Designing a nanobody against a Mesorhizobium DUF6894 protein

The target is a DUF6894 domain-containing protein from an unclassified Mesorhizobium: MVRDVRATMTIYYFDVEENGELTPDRAGVECTDFNHAKKEAVRAIVDMTRDALPDGDHHELQLTVRDKSGAVVLEVTLNFDARSGSR

The starting nanobody, numbered sequentially rather than by an antibody scheme, is: EVQLLESGGGEVQPGGSLRLSCAASGFNFRLYVMSWYRQAPGKQREWVSTINRDGDTYYAESVKGRFTISRDNAKNTLYLQMSSLRAEDTAVYYCAKARYLDDLGLKKESAYAYWGQGTLVTVKP

Here is the predicted structure of the unmutated complex.
């Protein structure tokens, strides 16, 4: 039996810090549950890194998921560092 | 604060073109599904077009082939290029930010949490 998951949505806020620049999420996004928010946060941080990489040797991303109360329920960090070999 | 600010509306002759813009702030624009809606006088607000975070686009049948939605994530701006405009395109056009990260239920007005103030497009008779 398939349930209508849209009826039980929970709002989460995805704050993003990219190379030290914080963009707070004041809008939020509704997810079916925490596991859904976690999967989407990981997808988002990977997509953002992929979109940035062609032009740089370094990329730092932290995505912080907050619930309705403001509590941090997840932090996802992805850092890319391409270092040339030294002689 | 969340803001969606539309611009680019105006008066145009039938067959003309306009480009609408929507400047977004208060959230990480690139993460979200964005849509254009419109509301003609005396009618309900209707879905026009959607773009997801991967750049996939969707259009109402009435505008397909004439309107193009796009986004510039570096500028936090959503666009609607309108061409071959008709009298029935006369409406206030709204930019909307989805409640969800996926693109399910894109046509339902209840899928959108934040709306701009609207920009008026008038296609002269």
């Amino acid at each position: 039996m398939v349930r209508d998951v849209r009826a039980t949505m929970t709002i989460y806020y995805f704050d993003v810090e990219e190379n030290g620049e914080l963009t707070p999420d004041r809008a939020g996004v509704e997810c079916t549950d925490f596991n859904h928010a976690k999967k989407e946060a990981v997808r988002a941080i990977v997509d953002m890194t992929r979109d940035a990489l062609p032009d740089g040797d370094h990329h730092e991303l932290q995505l912080t998921v907050r619930d309705k109360s403001g509590a941090v329920v997840l932090e996802v960090t992805l850092n890319f560092d391409a270092r040339s070999g030294s002689r | 604060e969340v803001q969606l600010l539309e611009s680019g509306g105006g008066e145009v002759q039938p067959g003309g073109s306009l480009r609408l813009s929507c400047a977004a702030s208060g959230f990480n624009f690139r993460l979200y599904v964005m849509s254009w809606y419109r509301q003609a006088p005396g009618k309900q607000r209707e879905w026009v077009s959607t773009i997801n975070r991967d750049g996939d686009t969707y259009y109402a049948e009435s505008v397909k082939g004439r309107f193009t939605i796009s986004r510039d994530n570096a500028k936090n701006t959503l666009y609607l290029q309108m061409s071959s405009l008709r009298a029935e395109d006369t409406a206030v056009y709204y930019c909307a930010k989805a409640r969800y990260l996926d693109d399910l239920g894109l046509k339902k007005e209840s899928a959108y949490a934040y709306w701009g103030q609207g920009t008026l497009v008038t296609v002269k008779p």

Every structure and every effect on binding described here is computed, not measured.

What does L101F, in the binder's CDR3, do to the starting design?

Result: Predicted binding is greatly improved. The starting design has no reliable placement on the target, but Phe101 settles against the target's Phe14, Val29, Cys31 and Glu40. The larger, flat ring probably fills this mostly nonpolar patch between strands and helix better than leucine. This variant becomes the parent sequence, the one on which each step builds until another surpasses it.

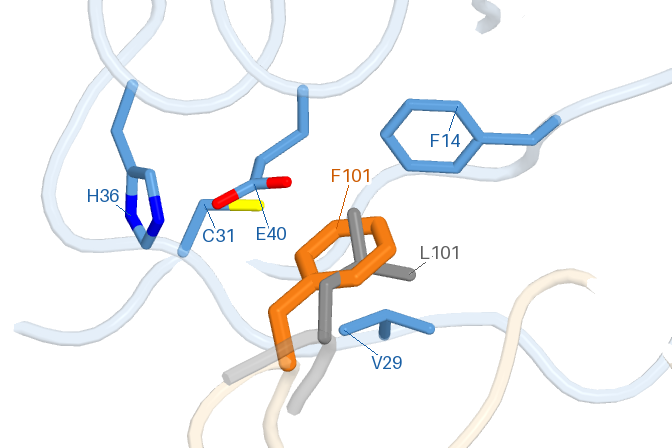
L101F is shown with the old side chain in gray, the new one in orange, and target residues Phe14, Val29, Cys31 and Glu40 in blue. Each close-up shows one of several predicted models, with close polar atoms joined by dashes; a bond that most other predictions lack is treated as absent in the text.

How does Y32W, which enlarges an aromatic ring in CDR1, compare?

Result: It is far inferior by the score. Tyr32 hydrogen-bonds to the target's Asp25 and rests on Val29, whereas the tryptophan variant cannot be placed with confidence. Tryptophan lacks the hydroxyl and may be too bulky here, so Tyr32 stays.

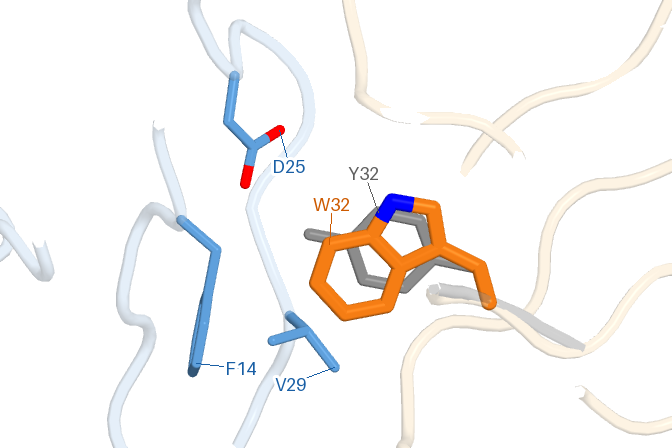
Y32W is shown with target residues Phe14, Asp25 and Val29.

What happens when F101E puts an acid in CDR3?

Result: The substitution is predicted to weaken binding sharply. The ring's packing is gone and no dependable complex emerges. A carboxylate is probably costly to bury beside the target's Phe14 and Val29, and Glu40 may repel it. Phe101 is retained.

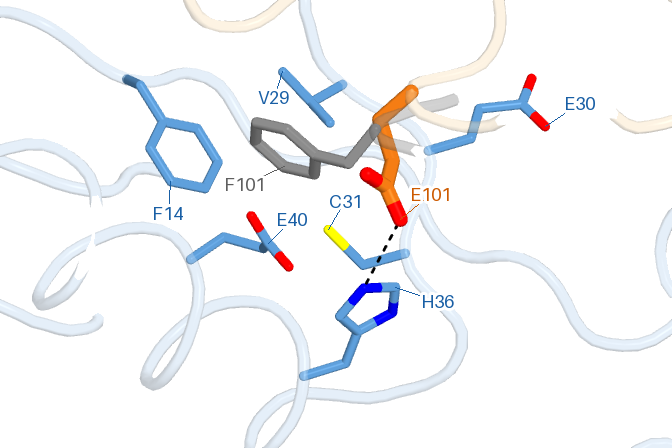
F101E is shown among target residues Phe14, Val29, Cys31 and Glu40.

How does the design respond to Y100L, one position earlier in CDR3?

Result: It is much less likely to bind, by the model. Tyr100 lies against the target's Arg6, Met9 and Glu30, and with leucine the binder's position becomes uncertain. These partly charged surroundings may prefer a flat ring with a polar edge to a branched hydrocarbon. The parent sequence stands.

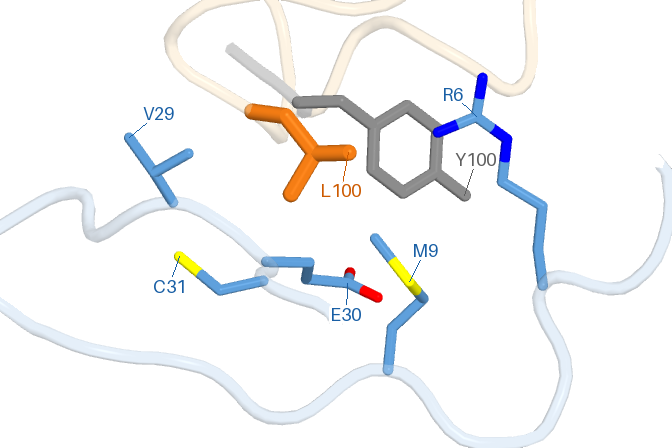
Y100L is overlaid on the parent's pose, near target residues Arg6, Met9 and Glu30.

What follows from R53M, which removes a positive charge from CDR2?

Result: Predicted binding is greatly reduced. Arg53 forms a salt bridge with Glu40 on the target's helix, although it also sits near the like-charged Arg43. Methionine only grazes Arg43. The salt bridge apparently outweighs any repulsion, and Arg53 is kept.

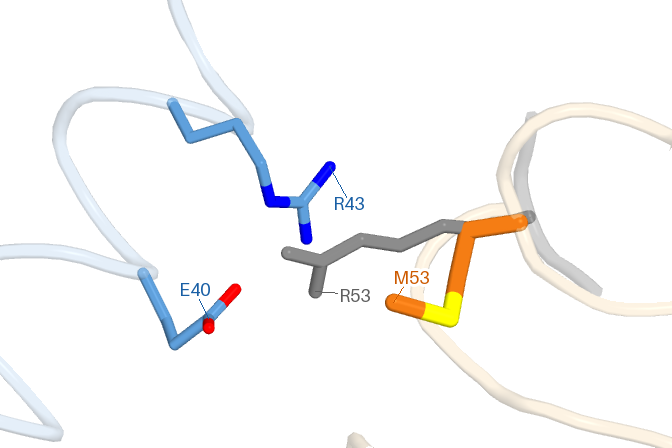
R53M is shown beside target residues Glu40 and Arg43.

What about D102L, exchanging a CDR3 acid for a hydrocarbon of similar shape?

Result: This variant is far inferior by the score. Asp102 pairs with the target's Arg6, while the leucine variant has no well-defined binding position. Losing the charge, or putting a greasy group in a polar spot, could be responsible. Asp102 remains.

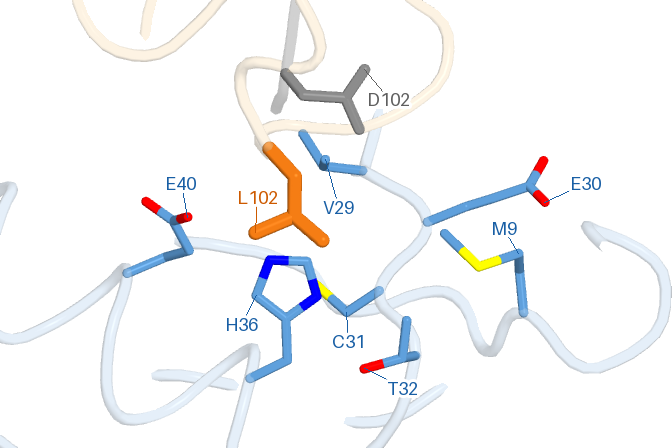
D102L is overlaid on the parent's pose, with target residues including Met9, His36 and Glu40.

How does R30Q, a change from charged to neutral polar in CDR1, fare?

Result: It is predicted to weaken binding greatly. Arg30 lies along the target's Met48 and makes a salt bridge with Asp51. With glutamine, the model cannot settle on a complex. Arginine probably suits this helical surface by combining a long stem for packing with a charged tip, and it stays.

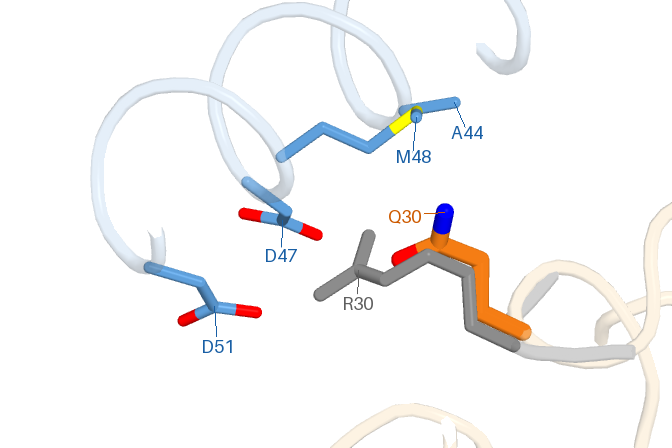
R30Q is overlaid on the parent's pose, near target residues Asp47, Met48 and Asp51.

What does D102E do, lengthening the CDR3 acid by one carbon?

Result: Predicted binding is reduced. Glu102 hydrogen-bonds to the target's His36 instead of pairing with Arg6, and the binder's Tyr100 also loses its contact with Arg6. The setback is smaller than with leucine, suggesting that an acid helps but its reach matters too. Aspartate is retained.

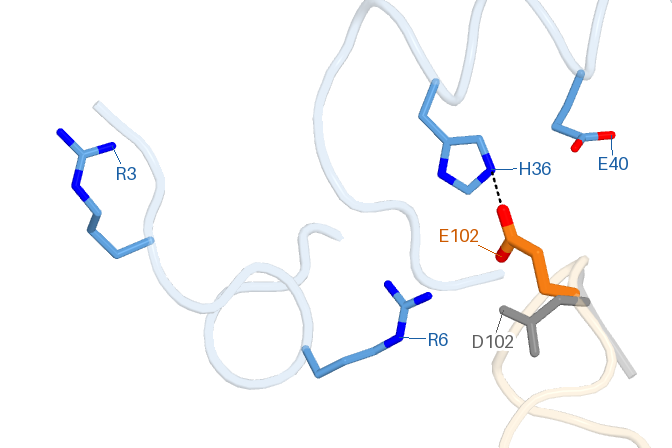
D102E is shown with target residues Arg3, Arg6, His36 and Glu40.

What comes of adding a side chain in CDR1 with G26I?

Result: The design is much less likely to bind, by the model. Gly26 makes a main-chain hydrogen bond with the backbone of the target's Arg26. Ile26 loses it and merely brushes Ala27, and new packing of the binder's Leu31 on the target's Phe14 does not compensate. Glycine may permit a backbone shape or close approach that isoleucine hinders, and it is kept.

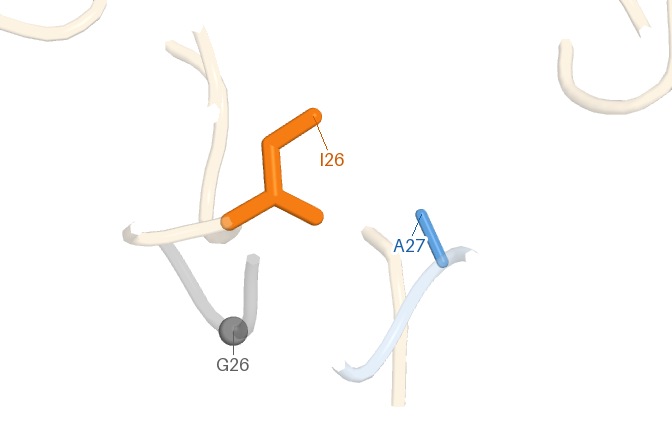
G26I is shown next to target residue Ala27.

How does K97N, at the base of CDR3, affect the design?

Result: It is superior by the score. Lys97 contacts the target's Ala27 and hydrogen-bonds to the backbone of Gly28, while Asn97 hardly reaches Ala27. However, the binder's Tyr32 now packs against both residues and bonds to the Gly28 backbone itself. The shorter side chain may let Tyr32 sit more closely on this target loop, outweighing the lost packing of the binder's Arg99 on the target's Glu30. K97N joins L101F in the parent sequence.

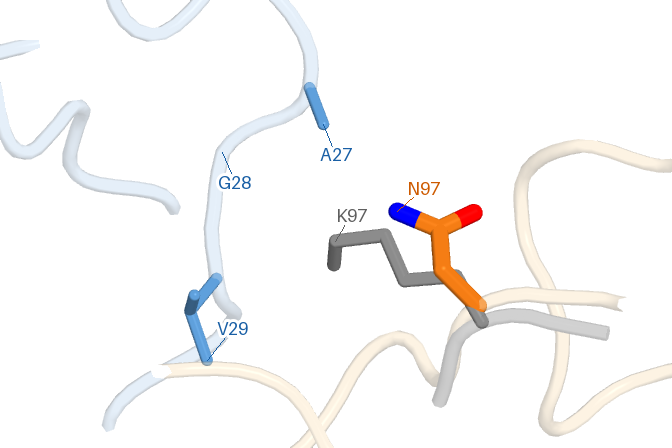
K97N is shown with target residues Ala27, Gly28 and Val29.

What happens with Y100H, a smaller polar ring in CDR3?

Result: Predicted binding is essentially unchanged. His100 keeps the packing on the target's Met9 and Glu30 and adds a hydrogen bond to Glu30, which the binder's Arg99 also touches again. In exchange, the target's Arg6 loses its packing with position 100, its salt bridge with Asp102 and its hydrogen bond with the backbone of Leu104. Gains and losses appear to cancel, and the parent sequence keeps Tyr100.

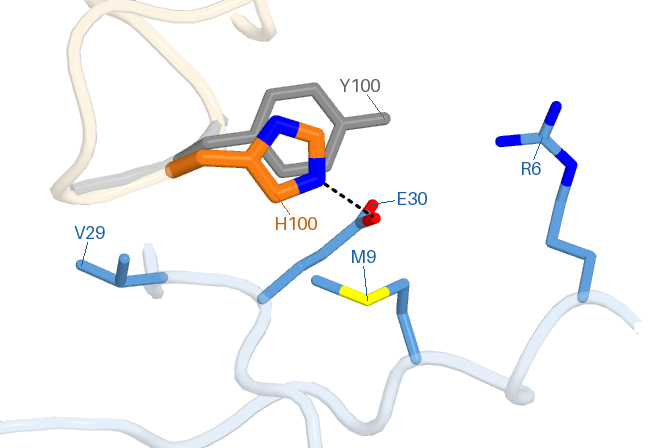
Y100H is shown with target residues Arg6, Met9, Val29 and Glu30.

What is the effect of F27G, which removes a CDR1 side chain?

Result: The variant is far inferior by the score. Phe27 rests on the target's Ala27, whereas glycine only skims Thr23 and Pro24. The binder's Tyr32 also loses its packing and hydrogen bond with the target's Gly28. The ring may therefore support the shape of CDR1 as well as touching the target, and it stays.

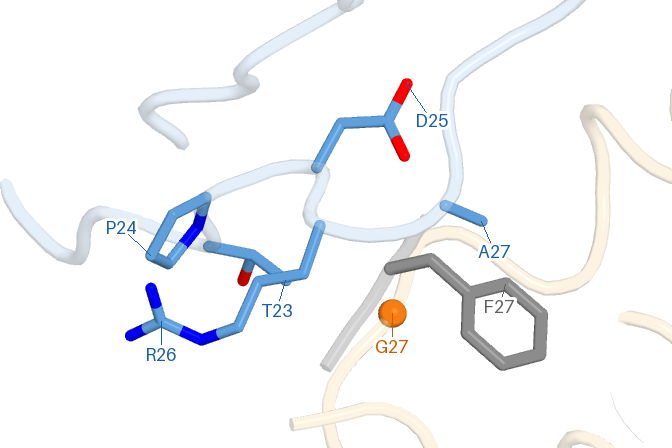
F27G is shown along target residues Thr23 through Ala27.

Where does N28P, placing a proline in CDR1, lead?

Result: It is predicted to strengthen binding. Asn28 hydrogen-bonds to the target's backbone at Phe14 and Thr23 and lies against Val16 and Thr23. Pro28 gives up those bonds but keeps the packing and extends it to Asp25. Its ring restricts the backbone, which may hold the loop in a suitable shape and more than repay the lost bonds. N28P enters the parent sequence.

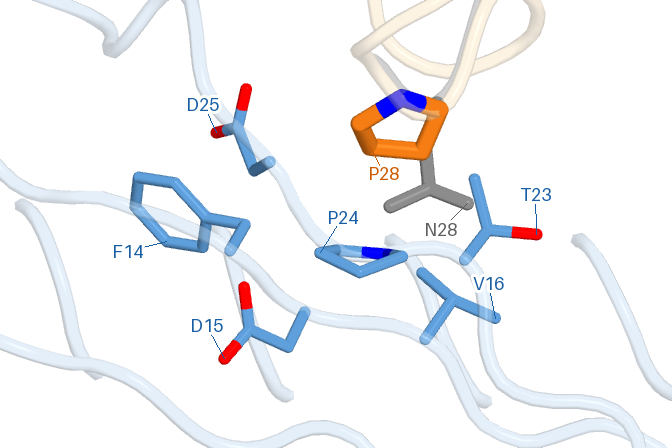
N28P is shown with target residues Phe14, Val16, Thr23 and Asp25.

What does trimming a CDR1 side chain with L31V do?

Result: The design is less likely to bind, by the model. Leu31 lightly touches the target's Phe14, Val16, Ala44 and Met48, and valine retains only a faint contact with Ala44. Leucine's extra reach across this hydrophobic patch seems useful even without tight packing, so Leu31 remains.

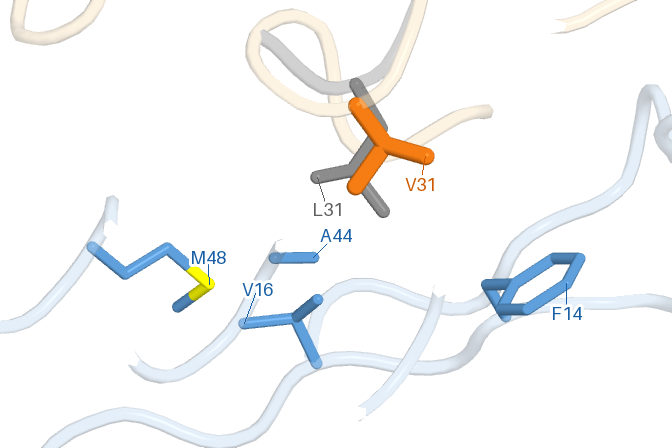
L31V is shown among target residues Phe14, Val16, Ala44 and Met48.

How does F101L, restoring the original CDR3 residue, behave in the current parent sequence?

Result: Predicted binding is reduced. Leu101 now has a defined place against the target's Val29 and Glu40, but misses Phe14 and Cys31, which phenylalanine reaches. This supports the idea that the ring covers the patch more fully, and Phe101 is kept.

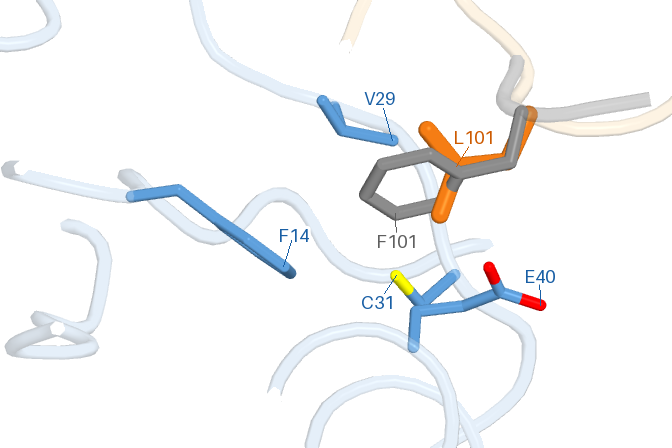
F101L is shown with target residues Phe14, Val29, Cys31 and Glu40.

What follows when P28S puts a small polar residue in CDR1?

Result: It is far inferior by the score. Ser28 recovers a hydrogen bond to the backbone of the target's Phe14 but loses the packing on Val16, Thr23 and Asp25. Since asparagine and proline both pack here, that contact seems to matter more than hydrogen bonding. Pro28 stays.

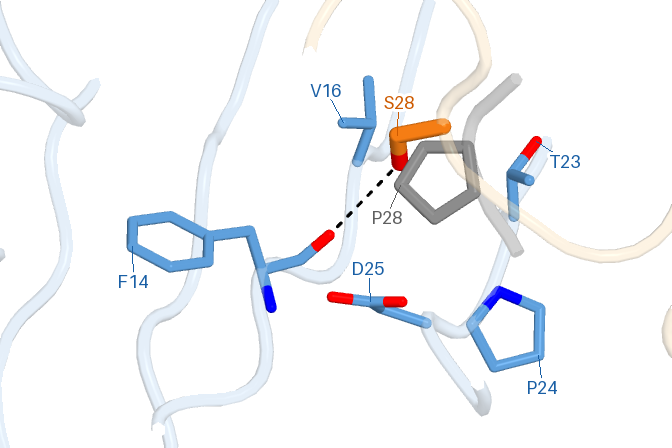
P28S is shown with target residues Phe14, Val16, Thr23 and Asp25.

The best design carries N28P/K97N/L101F. It is far superior to the start by the score, and its interface is predicted with confidence. Its sequence is: EVQLLESGGGEVQPGGSLRLSCAASGFPFRLYVMSWYRQAPGKQREWVSTINRDGDTYYAESVKGRFTISRDNAKNTLYLQMSSLRAEDTAVYYCANARYFDDLGLKKESAYAYWGQGTLVTVKP

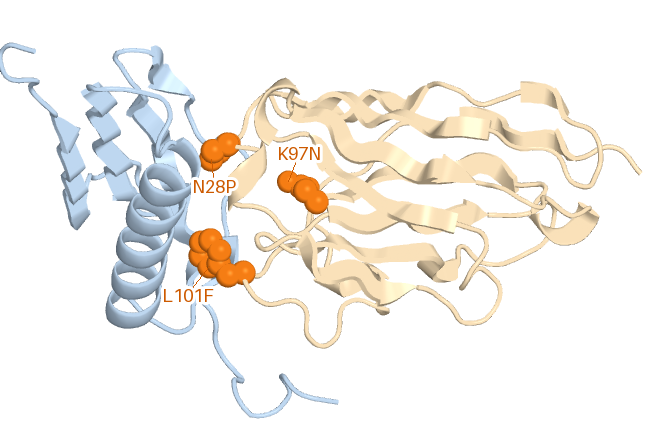
The final complex is shown with the target in pale blue, the binder in pale orange and the N28P/K97N/L101F side chains as orange spheres.

What, then, does this target want from a binder? In CDR3, the predictions favor phenylalanine at 101 over the target's Phe14, Val29 and Cys31, a polar ring such as tyrosine or histidine at 100, and a short acid at 102. In the final model, Tyr100 and Asp102 meet the target's Arg3 rather than Arg6, so their exact partner is less certain. Toward the target's helical surface, the predictions favor arginines at binder positions 30 and 53, paired with Asp51 and Glu40 respectively.

In CDR1, they favor a close fit along the target's Thr23 to Val29 stretch, with Gly26 for a backbone hydrogen bond, Phe27 and Pro28 for packing and probably loop shape, and Tyr32 for both packing and hydrogen bonds. Asparagine at 97 appears to give that tyrosine room, while Leu31 reaches toward the target's nearby hydrophobic patch.

The predictions argue against putting an acid at 101, neutralizing the salt-bridging residues, adding bulk at 26 or 32, shrinking 27 or 31, and giving up the packing at 28 for a hydrogen bond.